Client: What is the target, and what does the binder start from? The two chains are these.
Target sequence: MEPDDPDYKYGVEDYDLIYPNVYHSAYHTAYNKDKLEELGITHILSLGNEFEEEFKDSYTYKIFGLDDDDDNDVKQFFKEGIAFIEKCLQDKGTILVHCAAGISRSGAMMTAYSMYRDKVTFEEALEYVQSKRTKVFPNEGFRKQLQEFEEELKDLHVY
Starting binder sequence: VESKLEELVEELEQALKNGNLTAETYEEIKEELEKLDVSPAQKDKVYKVLFKAHKALRRQRRRQ

Structure prediction before any mutation:
Amino acid sequence: MEPDDPDYKYGVEDYDLIYPNVYHSAYHTAYNKDKLEELGITHILSLGNEFEEEFKDSYTYKIFGLDDDDDNDVKQFFKEGIAFIEKCLQDKGTILVHCAAGISRSGAMMTAYSMYRDKVTFEEALEYVQSKRTKVFPNEGFRKQLQEFEEELKDLHVY
Amino acid sequence: VESKLEELVEELEQALKNGNLTAETYEEIKEELEKLDVSPAQKDKVYKVLFKAHKALRRQRRRQ
Repeated sequence: MEPDDPDYKYGVEDYDLIYPNVYHSAYHTAYNKDKLEELGITHILSLGNEFEEEFKDSYTYKIFGLDDDDDNDVKQFFKEGIAFIEKCLQDKGTILVHCAAGISRSGAMMTAYSMYRDKVTFEEALEYVQSKRTKVFPNEGFRKQLQEFEEELKDLHVY
Repeated sequence: VESKLEELVEELEQALKNGNLTAETYEEIKEELEKLDVSPAQKDKVYKVLFKAHKALRRQRRRQ
């Protein structure tokens, strides 16, 4: 128990399990080492220019720089993010995917992963992710990019 | 509604710029910001500011 941590009382429980060994959260969980250890996290995927490898010696990090704006290109990171998630799971790890609020930037990434993993449409993937973390809501530009990614997946996976 | 959100964010940002942020003040502002009924886009802005403050407080602890 870390009573001195300013985030101890708030936000560290703002995470949801989306798939076995795949968590989605706001920033608080990613910056609380006790919670990361409790969840068994081995890999951290951060979406945002503001994030750092806070516990670099303890976890494997991937950080994608973007802002939560309609004109930001989140799709450029989907394939690499999916590969990072899949590598973590292949190594029997547990991954935490997050942005600041765990709503839009990382919500887009989780939806893209769900489309890839479950071979479903954008709408089916978003509905599933929202069923696990109700606040997930990629911004309008990100939702358009997810629809474009759906078409790319059809070309790659013969769906 | 918008003016209250902007007021709290500005208060926190000023404390960060001045180096006057305390854990108590951070928690008070955090609670007020998290109670606001705001859009998802506004929530992201709130959390970005909170994250900056969180980093500043942790940096202060490391120097002690």

Consultant: The target is a protein-tyrosine-phosphatase from Euplotes crassus, and the sequence may be one domain of it. Enzymes of this family remove phosphate from tyrosine, and the target's stretch from Cys99 to Arg105 matches their conserved catalytic motif. The structures and the outcomes we discuss are all calculated; none is a laboratory measurement.

Client: Which part of the target does the binder sit on?

Consultant: It covers that catalytic loop, where Ala100, Ala101, Ile103 and Arg105 lie, and a neighbouring patch of tyrosines: Tyr8, Tyr10, Tyr27 and Tyr31. Around these sit many acids, among them Asp4, Asp5, Asp67, Asp68, Glu50, Glu52 and Glu54. The binder is a 64-residue minibinder. Its third helix supplies most of the contacts, and its second helix adds a few. The starting design is the first template.

Client: The first step is p.Lys43Met. The binder's Lys43, on helix 3, rests against the target's Ile103. Is the change tolerated without loss of affinity?

Consultant: Yes, it is predicted to be tolerated, with affinity about unchanged, so the template stays as it is. Met43 rests against Ile103 just as the lysine does. Both side chains are long and flexible, which probably explains the even result.

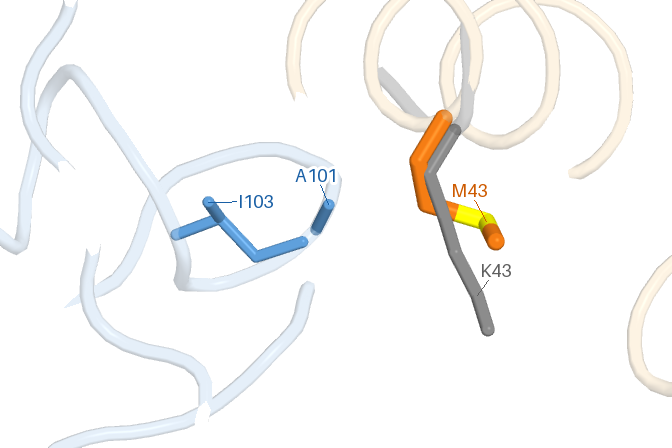
The p.Lys43Met change beside the target's Ala101 and Ile103, with the old side chain in gray, the new one in orange and the target's residues in blue. Each close-up shows one of several predicted models, with close polar atoms joined by dashes; the text counts only contacts that most of the models share.

Client: Next is p.Asp44His. The binder's Asp44 forms a salt bridge with the target's Arg105 and lies against Asp68, whose like charge is close by. What happens to affinity when histidine is introduced?

Consultant: Predicted affinity falls, and the template is kept. His44 has no reliably modelled position, so its contacts can't be read. The likely reason is charge: histidine has no negative charge to offer Arg105.

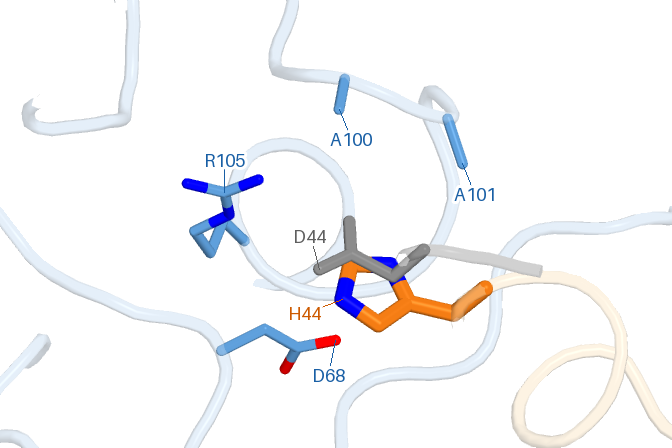
The p.Asp44His change near the target's Asp68, Ala100, Ala101 and Arg105.

Client: Now p.Tyr47His. The binder's Tyr47 nestles among the target's Ala26, Tyr27, His28, Ala100 and Ala101. Does the change reduce affinity?

Consultant: Yes, affinity is predicted to decrease, and the template is unchanged. The placement of His47 is uncertain too. Histidine is smaller and more polar than tyrosine, so it probably fills this largely nonpolar spot less well.

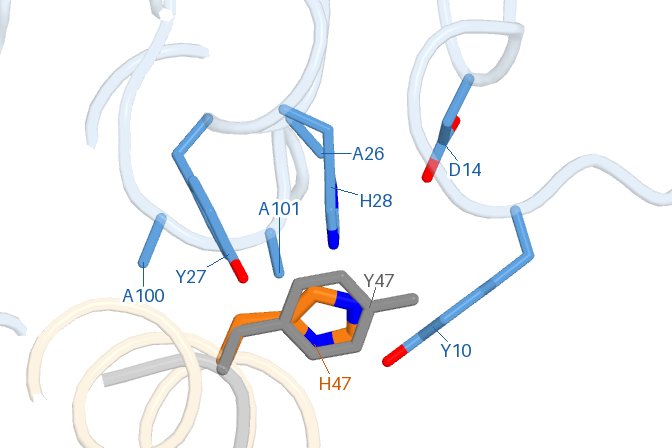
The p.Tyr47His change among target residues including Ala26, Tyr27, His28, Ala100 and Ala101.

Client: Back to position 44, with p.Asp44Glu. The aspartate has the Arg105 salt bridge and the contact with Asp68, as before. Would glutamate make the binder better?

Consultant: Probably, yes: the prediction is plainly better, and this design becomes the template. Glu44 keeps the salt bridge and the nearby like charge of Asp68. It also touches Ala101, Ile103 and Ser104, and its side chain hydrogen-bonds to the backbone of Ile103 and Ser104. Elsewhere, the binder's Glu34 gains a hydrogen bond to the target's His28. The likely reason is reach, since glutamate carries the same charge on a longer side chain.

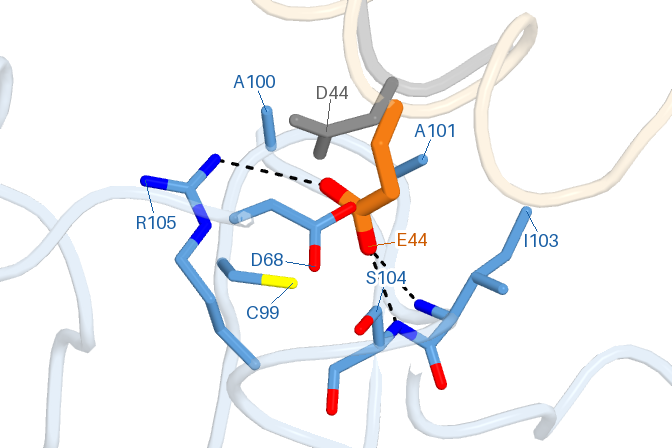
The p.Asp44Glu change at the target's catalytic loop, with Asp68, Ile103, Ser104 and Arg105 among the residues drawn.

Client: The next step makes two changes together, p.Pro40Leu and p.Leu50Arg. The binder's Pro40 touches the target's Phe137, and its Leu50 touches Tyr27. Is this variant a tighter or a looser binder than the template?

Consultant: Looser, by prediction, so the template with Glu44 stays. Neither new side chain is placed with confidence. A charged arginine may suit the face of Tyr27 less well than a greasy leucine, but the two changes come together and the fault can't be assigned.

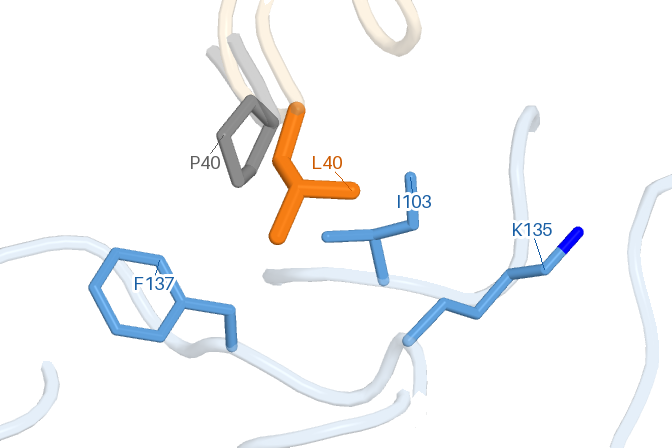
The p.Pro40Leu change near the target's Ile103, Lys135 and Phe137.

Client: Then p.Lys55Gln. In the current template, the binder's Lys55 hydrogen-bonds to the backbone of the target's Glu50. Is the change tolerated without loss of affinity?

Consultant: Yes, and predicted affinity even improves, so Gln55 joins the template. Gln55 lies against the target's Tyr31 and hydrogen-bonds to Glu52. A positive charge might seem the natural choice among these acids, yet the neutral side chain ranks higher. Its added contact with Tyr31 may be part of the reason.

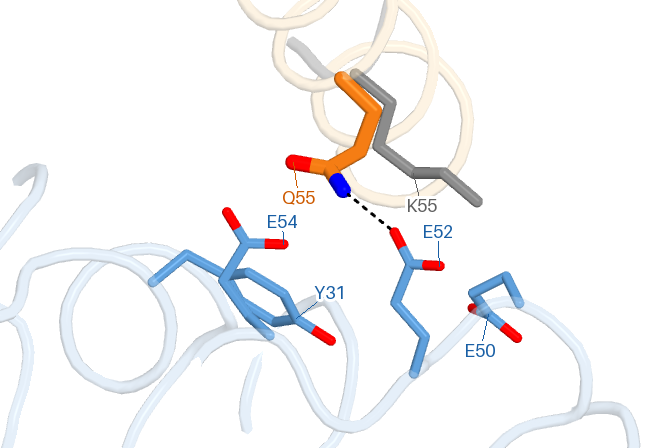
The p.Lys55Gln change beside the target's Tyr31, Glu50, Glu52 and Glu54.

Client: Now three changes at once: p.Glu34Arg, p.Leu36Phe and p.Tyr47Ile. The binder's Glu34 touches the target's Tyr10 and hydrogen-bonds to His28. Leu36, in a loop, only grazes Pro3. Tyr47 still sits among Ala26, Tyr27, His28, Ala100 and Ala101. What happens to affinity?

Consultant: It falls a long way in the prediction, and the template is kept. None of the three new side chains has a dependable position. Losing the aromatic ring at 47 is a plausible cost, but nothing here separates it from the other two changes.

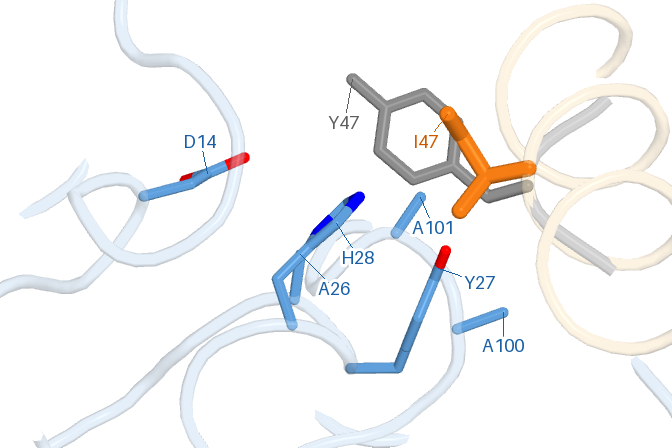
The p.Tyr47Ile change among the target's Asp14, Ala26, Tyr27, His28, Ala100 and Ala101.

Client: Next, p.Lys30Glu with p.Phe51His. The binder's Lys30 has only marginal contact with the target's Tyr27 and His28. Phe51 is set among Tyr27, Tyr31, Glu50 and Phe51 of the target. Does the pair reduce affinity?

Consultant: Yes, the predicted decrease is large, and the template stands. Yet Glu30 touches Tyr10 and hydrogen-bonds to His28, while His51 keeps all four neighbours and adds a hydrogen bond to Tyr31. The binder also shifts on the target, and its Glu34 loses the bond to His28. The contact list doesn't explain so large a drop. Histidine's smaller, more polar ring may be a poorer filler, but the changes are not separated.

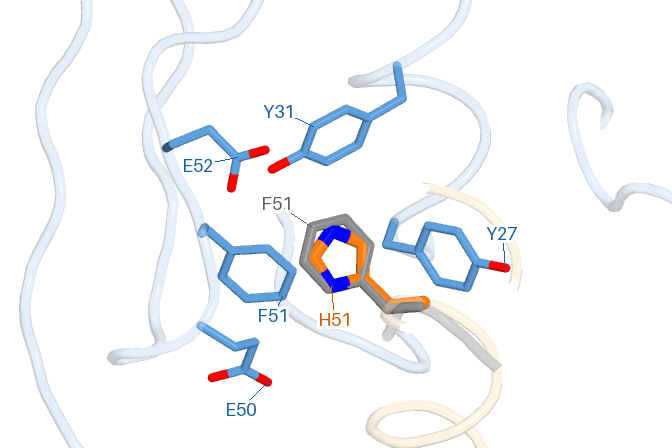
The p.Phe51His change near the target's Tyr27, Tyr31, Glu50, Phe51 and Glu52.

Client: What about p.Arg58Lys? The binder's Arg58 forms a salt bridge with the target's Glu54. Would lysine make the binder better?

Consultant: Probably not; it is predicted to be worse, and the template doesn't change. Lys58 keeps the salt bridge, as its positive charge allows. The binder shifts, though, and contacts on helix 2 are lost, including the one between the binder's Glu34 and the target's His28. Why the shift occurs is not clear from the contacts.

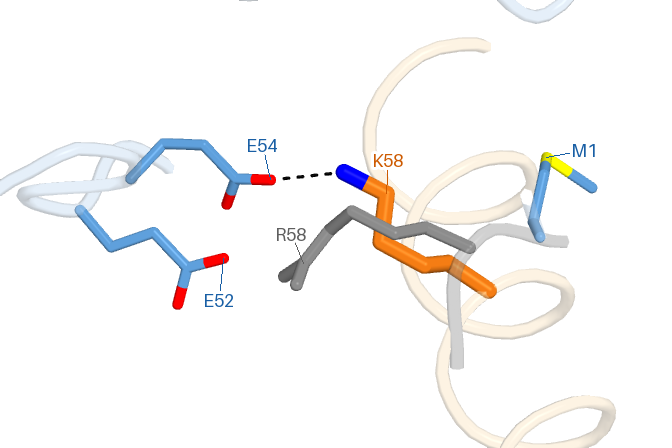
The p.Arg58Lys change near the target's Met1, Glu52 and Glu54.

Client: Let me return to p.Lys43Met, now on the template with Glu44 and Gln55. Lys43 still rests against the target's Ile103. Is the variant tighter or looser than this template?

Consultant: Looser, according to the prediction, so Lys43 stays. Met43 makes the same contact with Ile103. The binder's Glu44 and Gln55 even gain hydrogen bonds, to the backbone of Ala101 and to the target's Glu54, while Lys35 loses touch with Tyr10. These contacts don't explain the result. It does show that a change can be neutral in one template and costly in another.

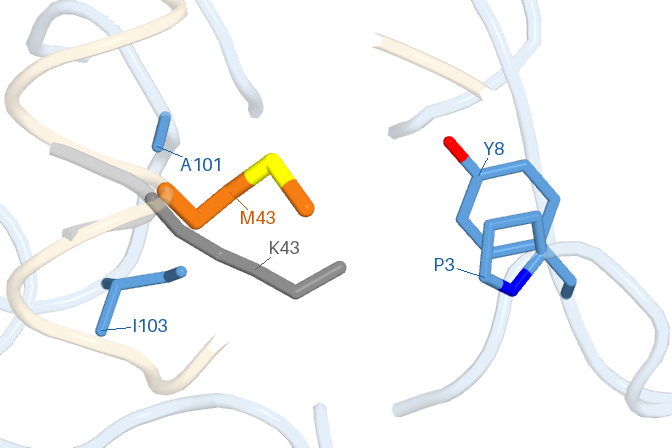
The p.Lys43Met change in the later template, with the target's Ala101 and Ile103 among the residues drawn.

Client: Now p.Glu34Gln alone. The binder's Glu34 touches the target's Tyr10 and hydrogen-bonds to His28. Is it tolerated without loss of affinity?

Consultant: No, some affinity is predicted to be lost, and the template keeps Glu34. Gln34 has no lasting contact with the target, and the neighbouring Lys35 also leaves Tyr10. The lost contact with Tyr10 is a likely part of the cost.

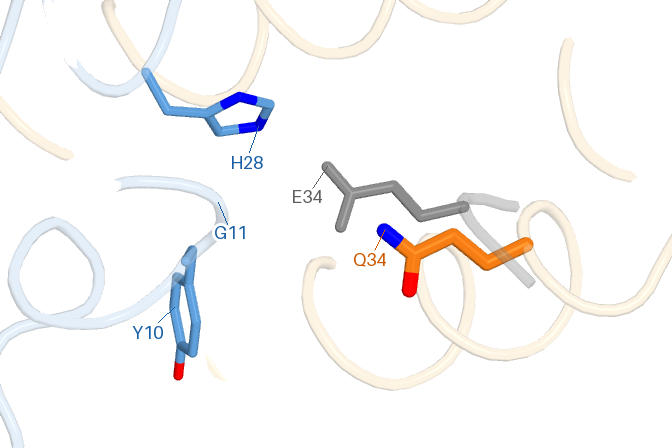
The p.Glu34Gln change near the target's Tyr10, Gly11 and His28.

Client: Next is p.Phe51Leu. The binder's Phe51 lies among the target's Tyr27, Tyr31, Glu50 and Phe51. What happens to affinity?

Consultant: Predicted affinity falls sharply, so the template retains phenylalanine. Leu51 still touches all four residues, but the binder's Glu34 and Lys35 lose Tyr10, and Leu50 loses Tyr27. Leucine is smaller and has no aromatic ring, so it probably fills the space between the target's aromatics less well.

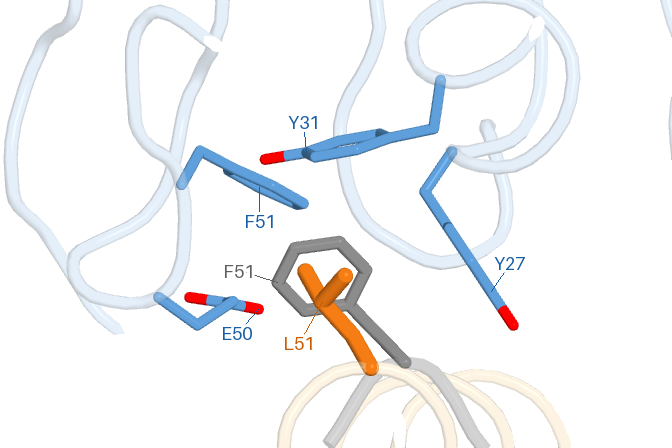
The p.Phe51Leu change among the target's Tyr27, Tyr31, Glu50 and Phe51.

Client: Then p.Glu34Lys, which reverses the charge. Glu34 has the same contacts with Tyr10 and His28 as before. Does the change reduce affinity?

Consultant: No, predicted affinity seems steady, and the template is left alone. Lys34 keeps its contact with Tyr10 but not the hydrogen bond to His28. The binder's Tyr26 moves its hydrogen bond from Tyr27 to Asp7. Since lysine stays against Tyr10 where glutamine does not, that contact may matter more here than the sign of the charge.

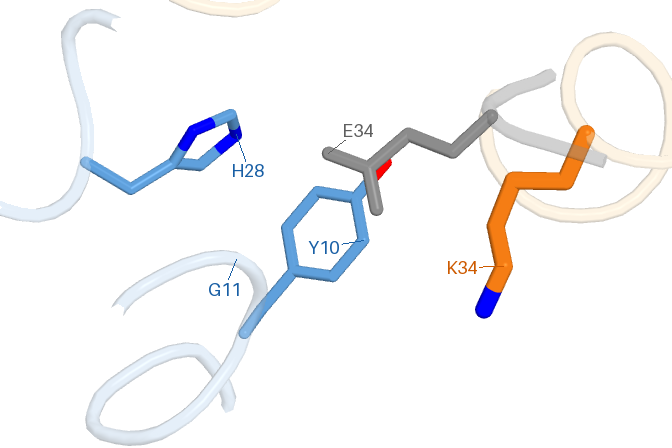
The p.Glu34Lys change near the target's Tyr10, Gly11 and His28.

Client: Now p.Gln55Tyr. The binder's Gln55 lies against the target's Tyr31 and hydrogen-bonds to Glu52. Would tyrosine make the binder better?

Consultant: Probably not; it looks far worse in the prediction, and Gln55 stays in the template. Tyr55 touches Tyr31 and Glu52 and hydrogen-bonds to both Glu52 and Glu54, so its local contacts grow. But the binder shifts, and Glu34 and Lys35 lose contacts on helix 2. Tyrosine's bulk may drive that shift.

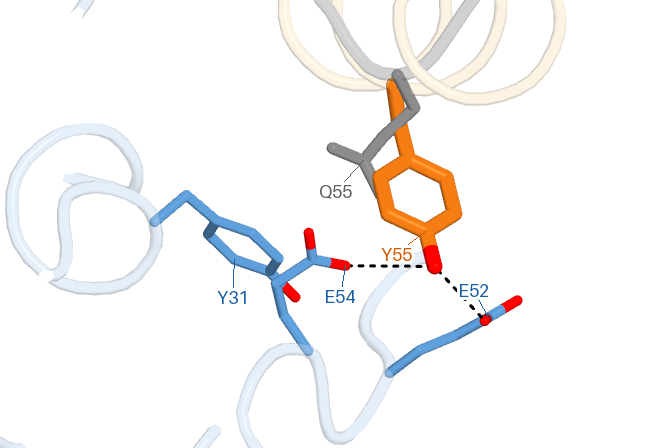
The p.Gln55Tyr change beside the target's Tyr31, Glu52 and Glu54.

Client: Another triple: p.Lys30Arg, p.Leu50Phe and p.His54Glu. The binder's Lys30 is only marginally in contact with Tyr27 and His28, while Leu50 and His54 both touch Tyr27. Is the variant tighter or looser than the template?

Consultant: Tighter, by prediction, and all three changes enter the template. Arg30 touches Tyr10, and Phe50 stays on Tyr27. The binder's new Glu54 touches Tyr8 and Tyr27 and hydrogen-bonds to Tyr27. The binder shifts, and its Arg59 gains a salt bridge with the target's Glu52, while Glu34 loses its bond to His28. More aromatic and polar contact with the tyrosine patch may help, but no single change can take the credit.

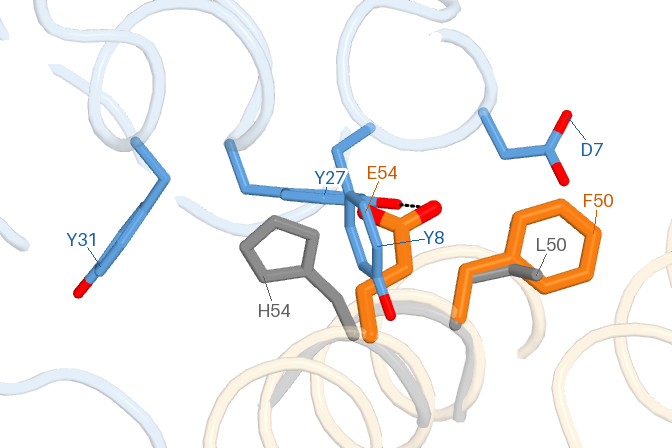
The p.His54Glu and p.Leu50Phe changes near the target's Asp7, Tyr8, Tyr27 and Tyr31.

Client: Next, p.Val1Gly with p.Glu2Met, at the binder's loose front end. Neither old residue has a steady contact with the target. Is the pair tolerated without loss of affinity?

Consultant: Yes, and predicted affinity even improves, so both changes are carried forward. Gly1 and Met2 make no steady contact either, so the interface offers no explanation for the gain.

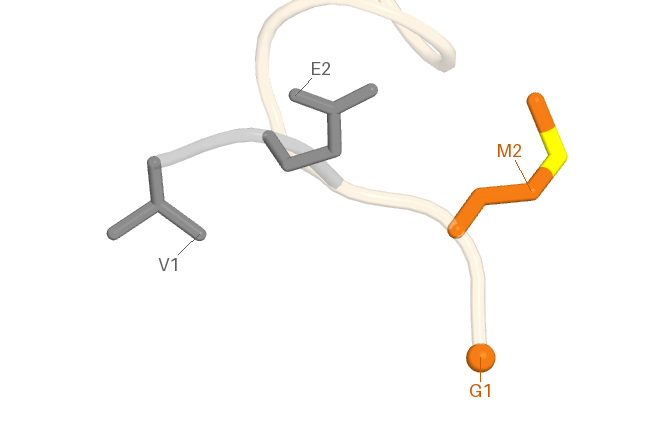
The p.Val1Gly and p.Glu2Met changes at the binder's front end, where no target residue is close enough to be drawn.

Client: Now p.Glu54Tyr. The binder's Glu54 touches the target's Pro3 and Tyr27 and hydrogen-bonds to Tyr27. What happens to affinity?

Consultant: It drops steeply in the prediction, and the template keeps Glu54. Tyr54 still touches Tyr27 but loses Pro3 and the hydrogen bond. On helix 2, the binder's Glu27 loses its bond to Tyr8, and Glu34 loses Tyr10 altogether. Tyrosine is bulkier and lacks the acid's charge, and either difference could be behind this.

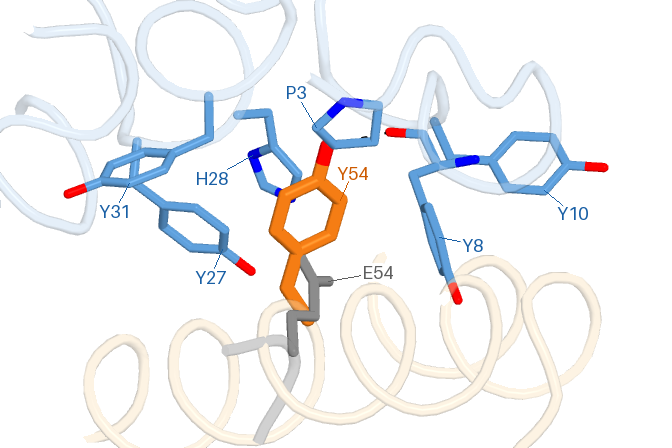
The p.Glu54Tyr change near the target's Pro3, Tyr8, Tyr10 and Tyr27, among others.

Client: Where does that leave the design?

Consultant: That was the last step, so the current template is the overall best, and it is predicted to bind far better than the start. It carries p.Val1Gly, p.Glu2Met, p.Lys30Arg, p.Asp44Glu, p.Leu50Phe, p.His54Glu and p.Lys55Gln.
Final binder sequence: GMSKLEELVEELEQALKNGNLTAETYEEIREELEKLDVSPAQKEKVYKVFFKAEQALRRQRRRQ

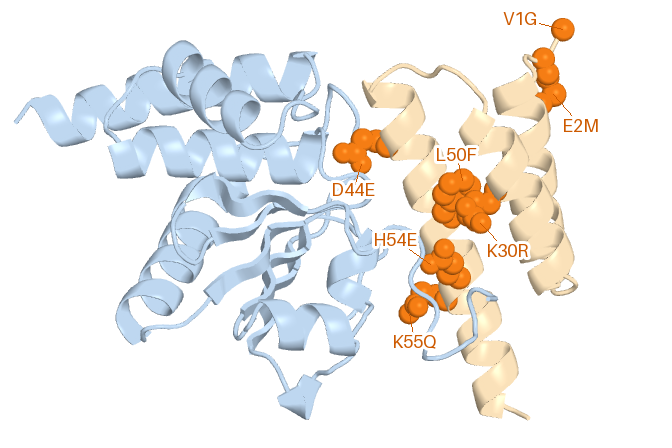
The whole final complex, with the target in pale blue, the binder in pale orange and the side chains that differ from the start as orange spheres.

Client: What does this target want from a binder?

Consultant: The predictions favor a long acid at binder position 44, where glutamate reaches Arg105 and the catalytic loop. Aspartate ranks lower, and histidine lower still. At 47 they favor tyrosine: histidine alone is worse, and isoleucine fares badly in a group of changes. At 51 they favor phenylalanine. Leucine costs a great deal even though it touches the same residues, and histidine also does poorly, though alongside another change.

Near the target's acids, position 55 favors glutamine over lysine and especially over bulky tyrosine, while position 58 favors arginine over lysine. At 54, glutamate is strongly preferred to tyrosine, though its own arrival is tied to two other changes. Position 50 seems to suit a greasy or aromatic side chain against Tyr27, and arginine is doubtful there, but both of its changes come in groups. Position 34 accepts glutamate or lysine but not glutamine, which suggests keeping contact with Tyr10. Lysine is the safer choice at 43, since methionine is neutral at first and costly later.

What to avoid, then, is shrinking the aromatics, removing the acid at 44, or crowding position 55. Counting contacts is not enough either, because several variants keep or add them and still rank worse.